The target is a two-component system response regulator from Spirochaetota.

Target sequence: MIRGLIVDDAAIMRLRLREILEPRYEIVAEAGDGNEAIEMYDRYKPDFITLDISMPNTNGMEALEILMQRTPPPRIIIVSAVGQQRLVIKALQGGAKDFVIKPFESPRVLKAVERVMSNGTNPG

Starting nanobody, numbered sequentially along the chain: QVQLQESGGGLVQPGGSLRLSCAASGTSLGESSNGWYRQAPGKERELVASIGSSGNTFYAESVEGRFTISRDNVKNTLYLQMNSLKPEDTAMYYCRDHLYDSWGQGTQVTVSS

Backbone model:
């Protein structure tokens, strides 16, 4: 089963993403900031990460850079708020595979993960 | 195999316009994020415009308001409309489907008087 990590500083958002994703994917960990995301990735080795770059007071972009250097790197889907253009551009340049804009609905999130994972396993 | 073929580049005067096209095969554009990158001599490739699978668009600050990215899922083609071109827009332009690590050959855009 494909295994995921949810990264968002808001517990209600992590719960919503877990509810959306758990029917089809195993959510092996959650993280509330970038440092925790790196720790959870190294511990659980998920196949994909949903990474909210709209989190204030976090190091989400630094975490992305670090995670993309892992072997194999996780497949990262960016979750962003409207108006975060510079961060989304930077994340895509850094290797993120897709993005979803808040507010989002279940079909959009599920489709993003399906597409990102349907092209085989993690690169590496 | 994913193949991307850019076209539409050329020589244009400052203030002019060009429309770039990217024909894709081996993948369906719109199944992920797609983008246009550029690389000027001596510089690294930079993402200048992107369009997500849901149609949301983002632009680098240097091109915002002047460039427009779009996608035709029927023709499986990505476009970049480039208006009010400046000499600093001179570069090789590449399209990319962000699920893949492959690049096309690019199309040259040169803005000079």
């Amino acid at each position: 089963m494909i295994r995921g990590l949810i990264v968002d500083d808001a517990a209600i958002m992590r719960l919503r993403l877990r509810e959306i994703l758990e029917p089809r994917y195993e959510i092996v960990a959650e993280a509330g900031d970038g440092n925790e995301a790196i720790e959870m990735y190294d511990r659980y080795k998920p196949d994909f990460i949903t990474l909210d770059i709209s989190m204030p007071n976090t190091n989400g972009m630094e975490a992305l850079e670090i995670l993309m250097q892992r072997t194999p790197p996780p497949r990262i889907i960016i979750v962003s708020a409207v108006g975060q253009q510079r961060l989304v551009i930077k994340a895509l340049q850094g290797g993120a595979k897709d993005f979803v804009i808040k507010p989002f609905e279940s079909p959009r999130v599920l489709k993003a993960v399906e597409r990102v994972m349907s092209n085989g396993t993690n690169p590496g | 195999q994913v193949q991307l073929q850019e076209s539409g580049g050329g020589l244009v005067q400052p203030g002019g316009s060009l429309r770039l096209s990217c024909a894709a095969s081996g993948t369906s554009l719109g199944e992920s994020s797609n983008g246009w990158y550029r690389q000027a001599p001596g510089k690294e490739r930079e993402l200048v415009a992107s369009i997500g699978s849901s149609g949301n668009t983002f632009y680098a600050e240097s091109v915002e308001g002047r460039f427009t990215i779009s996608r035709d899922n029927v023709k499986n083609t990505l476009y970049l409309q480039m208006n009010s071109l400046k000499p600093e827009d001179t570069a090789m332009y590449y399209c990319r489907d962000h699920l893949y690590d492959s690049w096309g050959q690019g199309t040259q855009v040169t803005v000079s008087s």

All structures and outcomes here are computed predictions, and none has been confirmed by experiment.

## Candidate 1: position 53

Changing the binder's Ser53 to Thr, in CDR2, sends computed binding down. The serine hydrogen-bonds to the target's Asp98 and rests against its Arg115. Threonine keeps the hydroxyl and adds a methyl that may fit poorly in this version of the loop, but the complex is too uncertain to tell. The starting design remains the current lead.

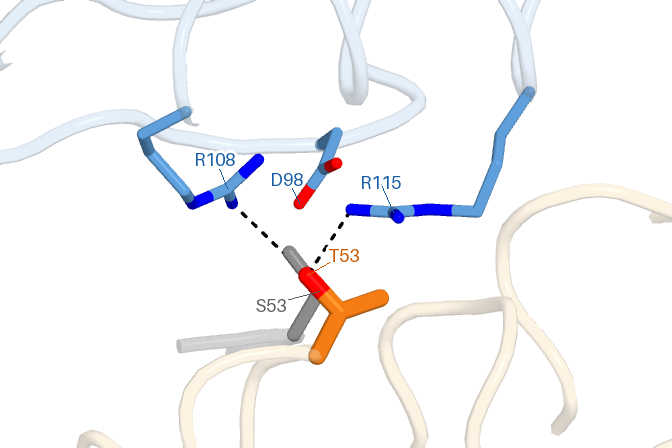
Ser53 to Thr near the target's Asp98, Arg108 and Arg115, with the old side chain gray, the new one orange and target residues blue. Only one of the repeated predictions is pictured each time, with dashes for its possible hydrogen bonds; a bond that most other predictions lack is treated as absent in the text.

## Candidate 2: positions 53, 59 and 100

With Ser53 to Arg, Tyr59 to Pro and Tyr100 to Asn, computed binding drops sharply. In the current lead, these binder residues hydrogen-bond to the target's Asp98, Gln85 and Asn119, respectively. Arginine brings positive charge near the target's Arg115, and proline constrains the backbone, but no reliable pose emerges and the three effects cannot be separated.

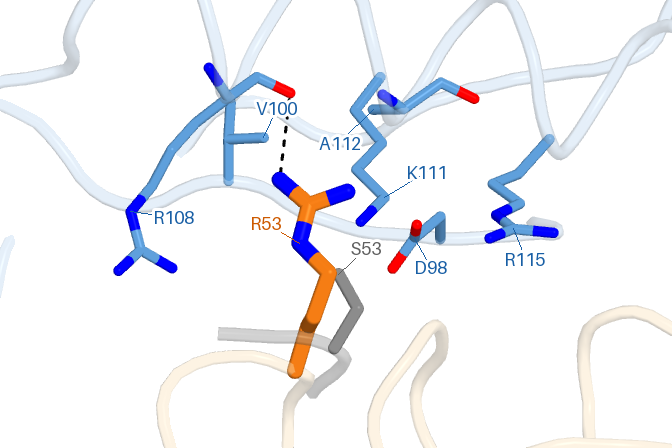
Ser53 to Arg, with the target's Asp98, Arg108, Lys111 and Arg115.

## Candidate 3: positions 31, 51 and 53

Glu31 to Thr, Ile51 to Leu and Ser53 to Ala together take computed binding far down. Threonine cannot reproduce the CDR1 glutamate's salt bridge with the target's Arg115, and alanine lacks a hydroxyl for its Asp98. Ile51 only grazes the target's Phe99. The polar losses may matter, though the model cannot place this variant with confidence.

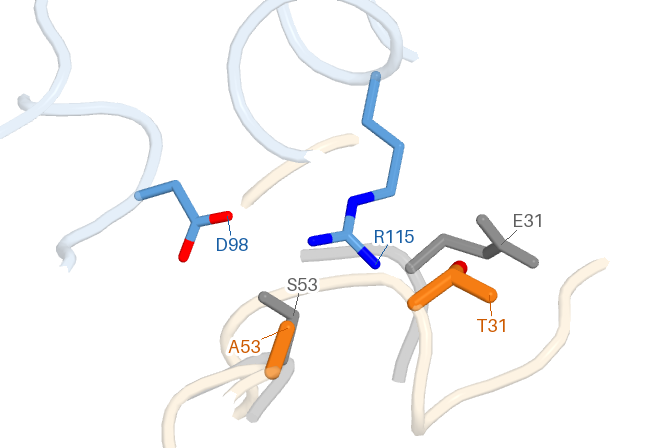
Ser53 to Ala and Glu31 to Thr, with the target's Asp98 and Arg115.

## Candidate 4: position 56

Asn56 to Asp, in CDR2, makes computed binding go up. Like asparagine, aspartate lies against the target's Phe99 and Ile101, but it also forms a salt bridge with Arg108. Adding a complementary charge without changing size probably explains the gain, which comes despite losses elsewhere, including the binder's Tyr59 backbone bond to the target's Gln85. This becomes the current lead.

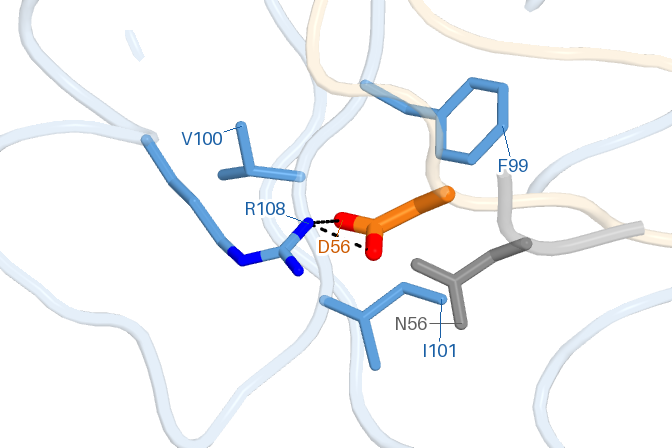
Asn56 to Asp, with the target's Phe99, Ile101 and Arg108.

## Candidate 5: position 58

When Phe58 in CDR2 changes to Leu, computed binding goes up by a wide margin. The ring contacts the target's Gln85, Val88, Phe99 and Ile101, whereas leucine sits on Val88, Ile89 and Phe99. A smaller aliphatic side chain may settle more comfortably into this hydrophobic patch. The new current lead carries Asp56 and Leu58.

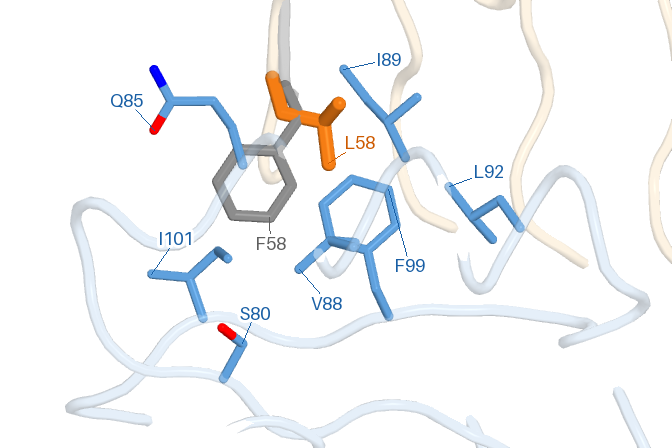
Phe58 to Leu among the target's Gln85, Val88, Ile89, Phe99 and Ile101.

## Candidate 6: position 50

Ser50 to Asp leaves computed binding about level. This CDR2 serine scarcely reaches the target's Leu92 and Phe99, while aspartate presses against both. Placing a charge beside nonpolar groups may cancel the benefit of closer contact, and the serine stays.

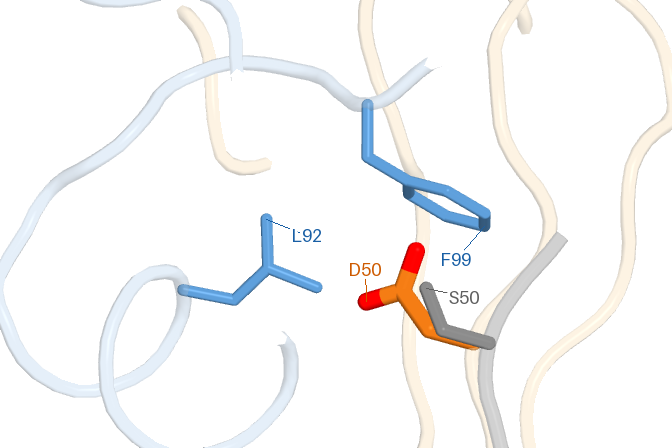
Ser50 to Asp, with the target's Leu92 and Phe99.

## Candidate 7: position 33

Computed binding goes down with Ser33 to Gln, in CDR1. The serine makes backbone hydrogen bonds with the target's Lys97 and Asp98 and touches Phe99. Glutamine lies across Leu92, Asp98 and Phe99 without those bonds. The binder's His98 also loses its packing against the target's Lys97, suggesting that the longer side chain disturbs its neighbors.

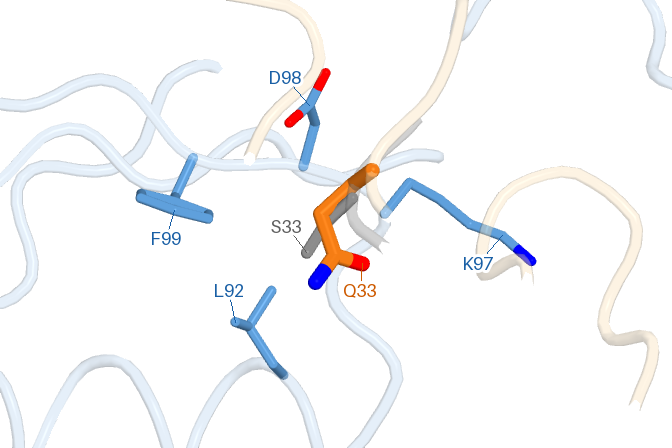
Ser33 to Gln, with the target's Leu92, Lys97, Asp98 and Phe99.

## Candidate 8: position 30

Gly30 to Arg makes little difference to computed binding. The CDR1 glycine's backbone bond to the target's Arg115 gives way to a glancing contact. The binder's Glu31 gains a salt bridge with Arg115, while its Ser33 loses its backbone bonds. These changes may offset each other, and the substitution is not kept.

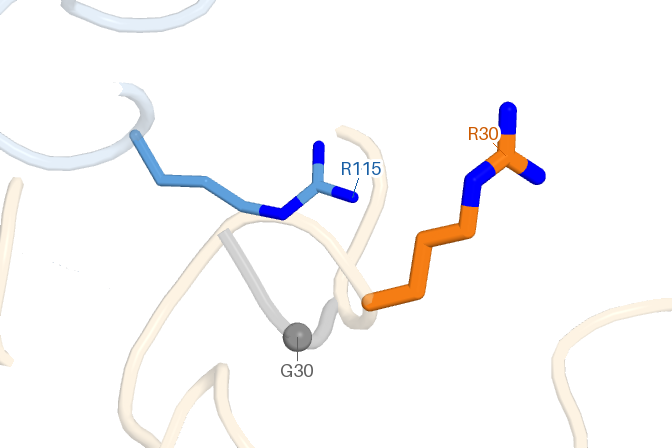
Gly30 to Arg beside the target's Arg115.

## Candidate 9: positions 33, 50 and 99

Combining Ser33 to Phe, Ser50 to Val and Leu99 to Ile drives computed binding steeply down. Phe33 spreads over the target's Leu92 and Lys97 through Phe99 but loses the serine's hydrogen bonds. Val50 meets the target's Leu92 and Phe99, and binder residue 99, in CDR3, shifts from Val116 to Arg115.

The binder's framework Leu47 also loses its hold on the target's Leu92 and its backbone bond to Gln93. Added bulk may be prying the surfaces apart, though no single substitution can be blamed.

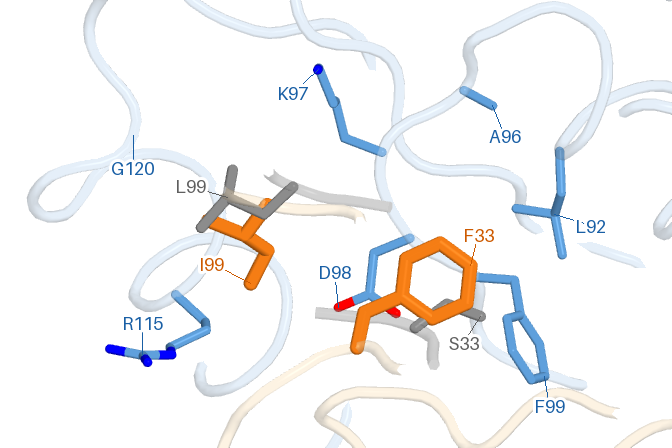
Ser33 to Phe and Leu99 to Ile, with the target's Leu92, Lys97, Asp98, Phe99 and Arg115.

## Candidate 10: position 57

With Thr57 to Tyr, computed binding holds steady. Both residues only brush the target's Phe99, so this CDR2 position seems to offer the ring little to engage. The current lead is unchanged.

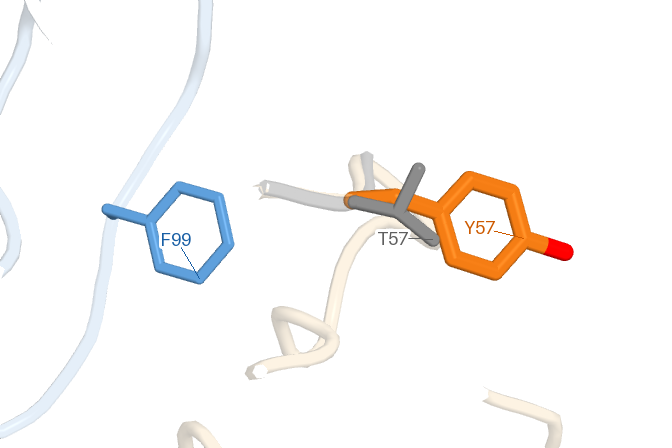
Thr57 to Tyr near the target's Phe99.

## Candidate 11: position 59

Tyr59 to Ile also leaves computed binding much as it was. Either side chain sits at the fringe of the target's Gln85 and Ile89, which probably explains the tolerance, even though the binder's Leu58 slips off Ile89. The tyrosine stays.

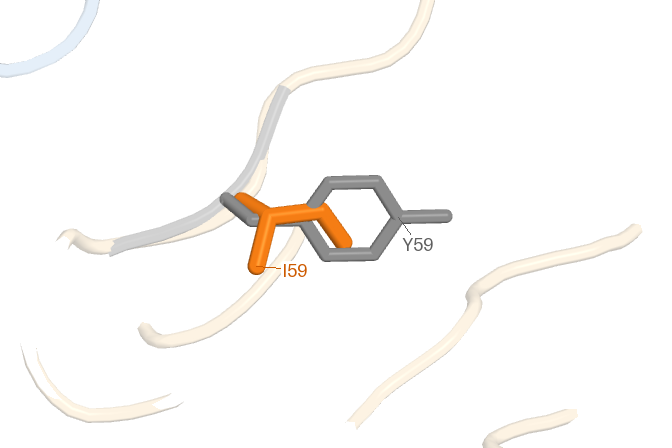
Tyr59 to Ile, with no target residue near enough to be drawn.

## Candidate 12: position 31

Shortening Glu31 to Asp barely moves computed binding. In the current lead, the glutamate only skims the target's Arg115 and Val116, whereas aspartate forms a salt bridge with Arg115. Meanwhile the binder's Ser33 loses its backbone bond to the target's Asp98. A new salt bridge evidently need not bring a net gain, and Glu31 is retained.

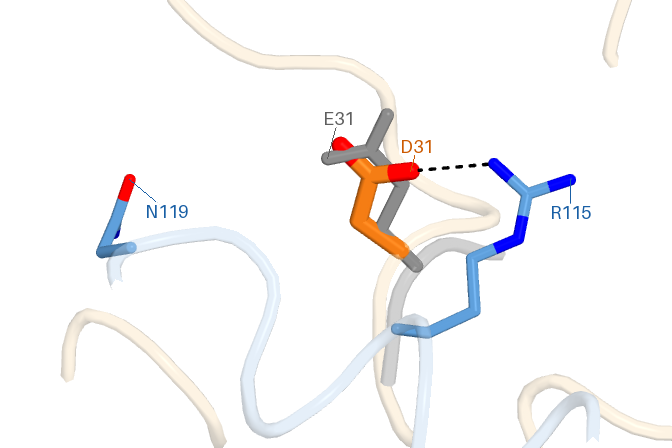
Glu31 to Asp, with the target's Arg115 and Asn119.

## Candidate 13: positions 33, 56 and 58

Ser33 to Lys, Asp56 to Leu and Leu58 to Ile bring a large fall in computed binding. Lysine adds length and positive charge near the target's Lys97. Leucine removes the acidic group of Asp56, which in the current lead hydrogen-bonds to the target's Ile101 backbone. Isoleucine changes the branching over the hydrophobic patch. Without a dependable pose, any of these could be responsible.

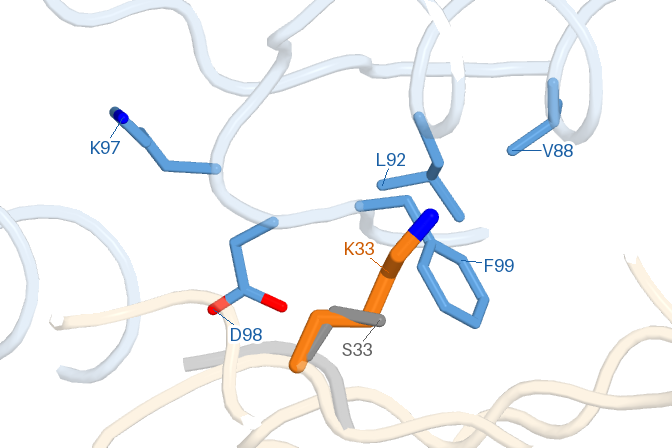
Ser33 to Lys, laid onto the earlier design's pose, with the target's Leu92, Lys97, Asp98 and Phe99.

## Candidate 14: positions 52, 53 and 100

Gly52 to Ser, Ser53 to Thr and Tyr100 to His together send computed binding up. Ser52 packs against the target's Phe99, which glycine hardly reaches. Thr53 keeps both backbone and side-chain hydrogen bonds to the target's Asp98 and adds packing against Asp98 and Arg115. His100 gives up the tyrosine's bonds to the target's Asn119 and Thr121 backbone and merely grazes Gly120.

In CDR3, the binder's Arg96 gains a bond to the target's Leu92 backbone, and its His98 and Leu99 gain backbone bonds to Lys97. Since Thr53 alone lowers computed binding in the starting design, its effect may depend on its surroundings, or the other substitutions may supply the gain. All three enter the current lead.

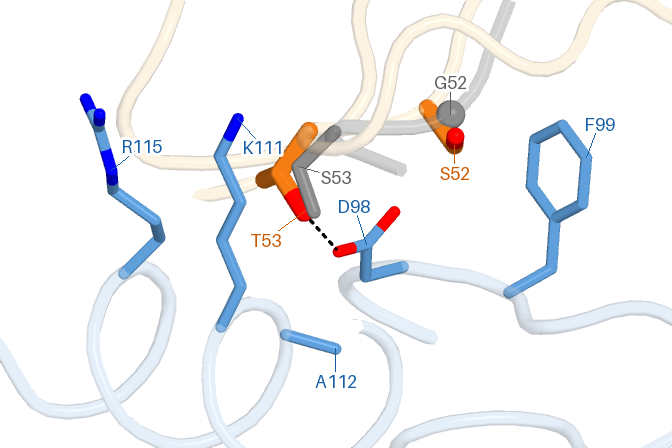
Ser53 to Thr and Gly52 to Ser, with the target's Asp98, Phe99 and Arg115.

## Candidate 15: position 58

Leu58 to Val keeps computed binding roughly the same. Valine still covers the target's Val88, Ile89 and Phe99 and adds Gln85, while the binder's Glu61 loses its salt bridge with the target's Arg86. The patch appears to accept either compact aliphatic residue, and leucine stays.

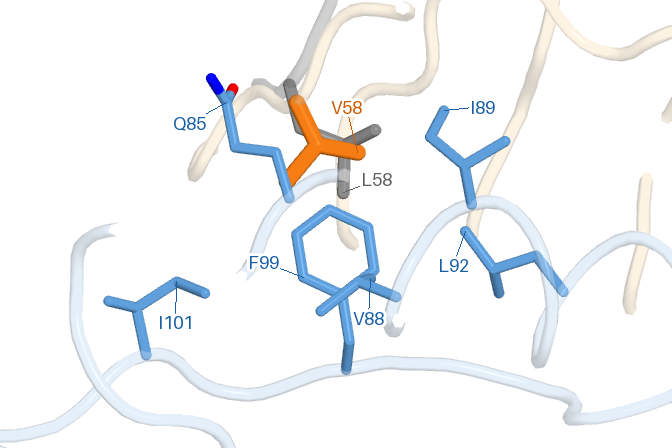
Leu58 to Val among the target's Gln85, Val88, Ile89 and Phe99.

## Candidate 16: position 33

Tried in the current lead, Ser33 to Gln again takes computed binding down. Here serine simply rests on the target's Asp98, so the loss of its own hydrogen bonds cannot be the reason. Glutamine also reaches Leu92 and Phe99, while the binder's Arg96 and Leu99 lose hydrogen bonds and its His98 again stops packing against the target's Lys97. Disturbance of CDR3 would fit both glutamine results.

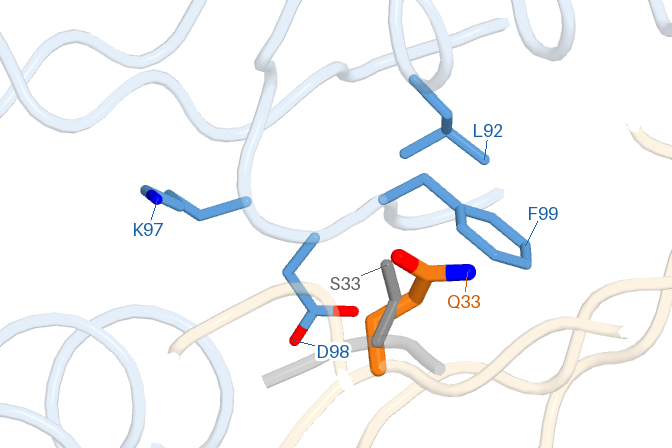
Ser33 to Gln beside the target's Leu92, Lys97, Asp98 and Phe99.

## Candidate 17: positions 31, 50 and 98

Computed binding goes far down with Glu31 to Thr, Ser50 to Leu and His98 to Gln. Residue 31 stays peripheral, while Leu50 presses onto the target's Leu92 and Phe99. Gln98 bonds to the Leu92 backbone but loses the histidine's packing on Leu92 and Lys97 and its backbone bond to Lys97. As in candidate 9, a larger hydrophobic residue 50 accompanies the loss of binder Leu47 contacts, hinting at crowding without isolating it.

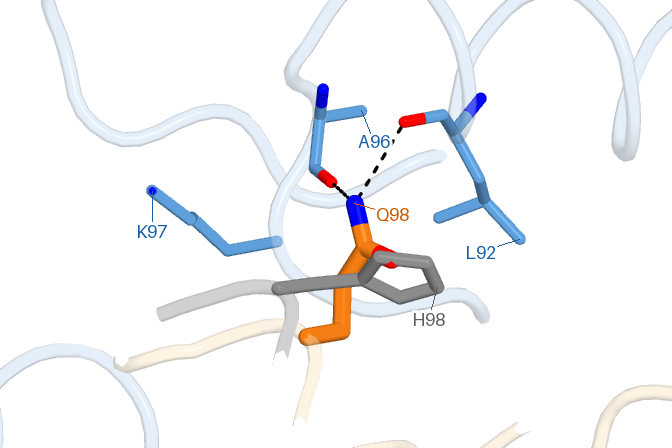
His98 to Gln, with the target's Leu92, Ala96 and Lys97.

## The final design

Candidate 14 is the best overall, with a confidently modelled interface and computed binding far above the start. It carries Gly52 to Ser, Ser53 to Thr, Asn56 to Asp, Phe58 to Leu and Tyr100 to His.

Final sequence: QVQLQESGGGLVQPGGSLRLSCAASGTSLGESSNGWYRQAPGKERELVASISTSGDTLYAESVEGRFTISRDNVKNTLYLQMNSLKPEDTAMYYCRDHLHDSWGQGTQVTVSS

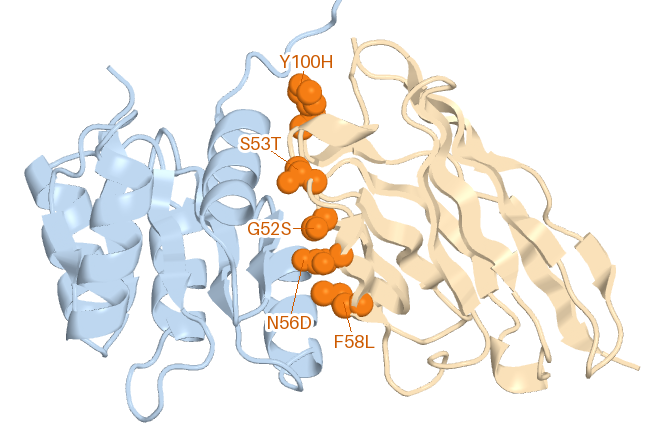
The whole final complex, with the target pale blue, the binder pale orange and side chains that differ from the start as orange spheres.

## What this target wants from a binder

The predictions favor aliphatic side chains over the target's hydrophobic patch of Val88, Ile89, Leu92 and Phe99. Leucine or valine suits binder position 58, with framework Leu47 covering the adjoining surface. At the edges, they favor Asp56 facing the target's Arg108, while the binder's Glu61 pairs with Arg86.

Around the target's Lys97, Asp98 and Phe99, the favored design uses small hydroxyl-bearing residues: Ser33, Ser52 and Thr53, the last supported only in combination. Its CDR3 holds the target's Leu92 and Lys97 through Arg96, His98 and Leu99. The substitutions tried singly at binder positions 30, 31, 57 and 59 change little.

The predictions argue against a longer side chain at binder position 33 and an aromatic ring at 58. More tentatively, since the evidence comes from combined substitutions, they disfavor hydrophobic bulk at 50, loss of the hydroxyl at 53 and replacement of the binder's His98. Extra contacts appear to help only when they leave the neighboring ones in place.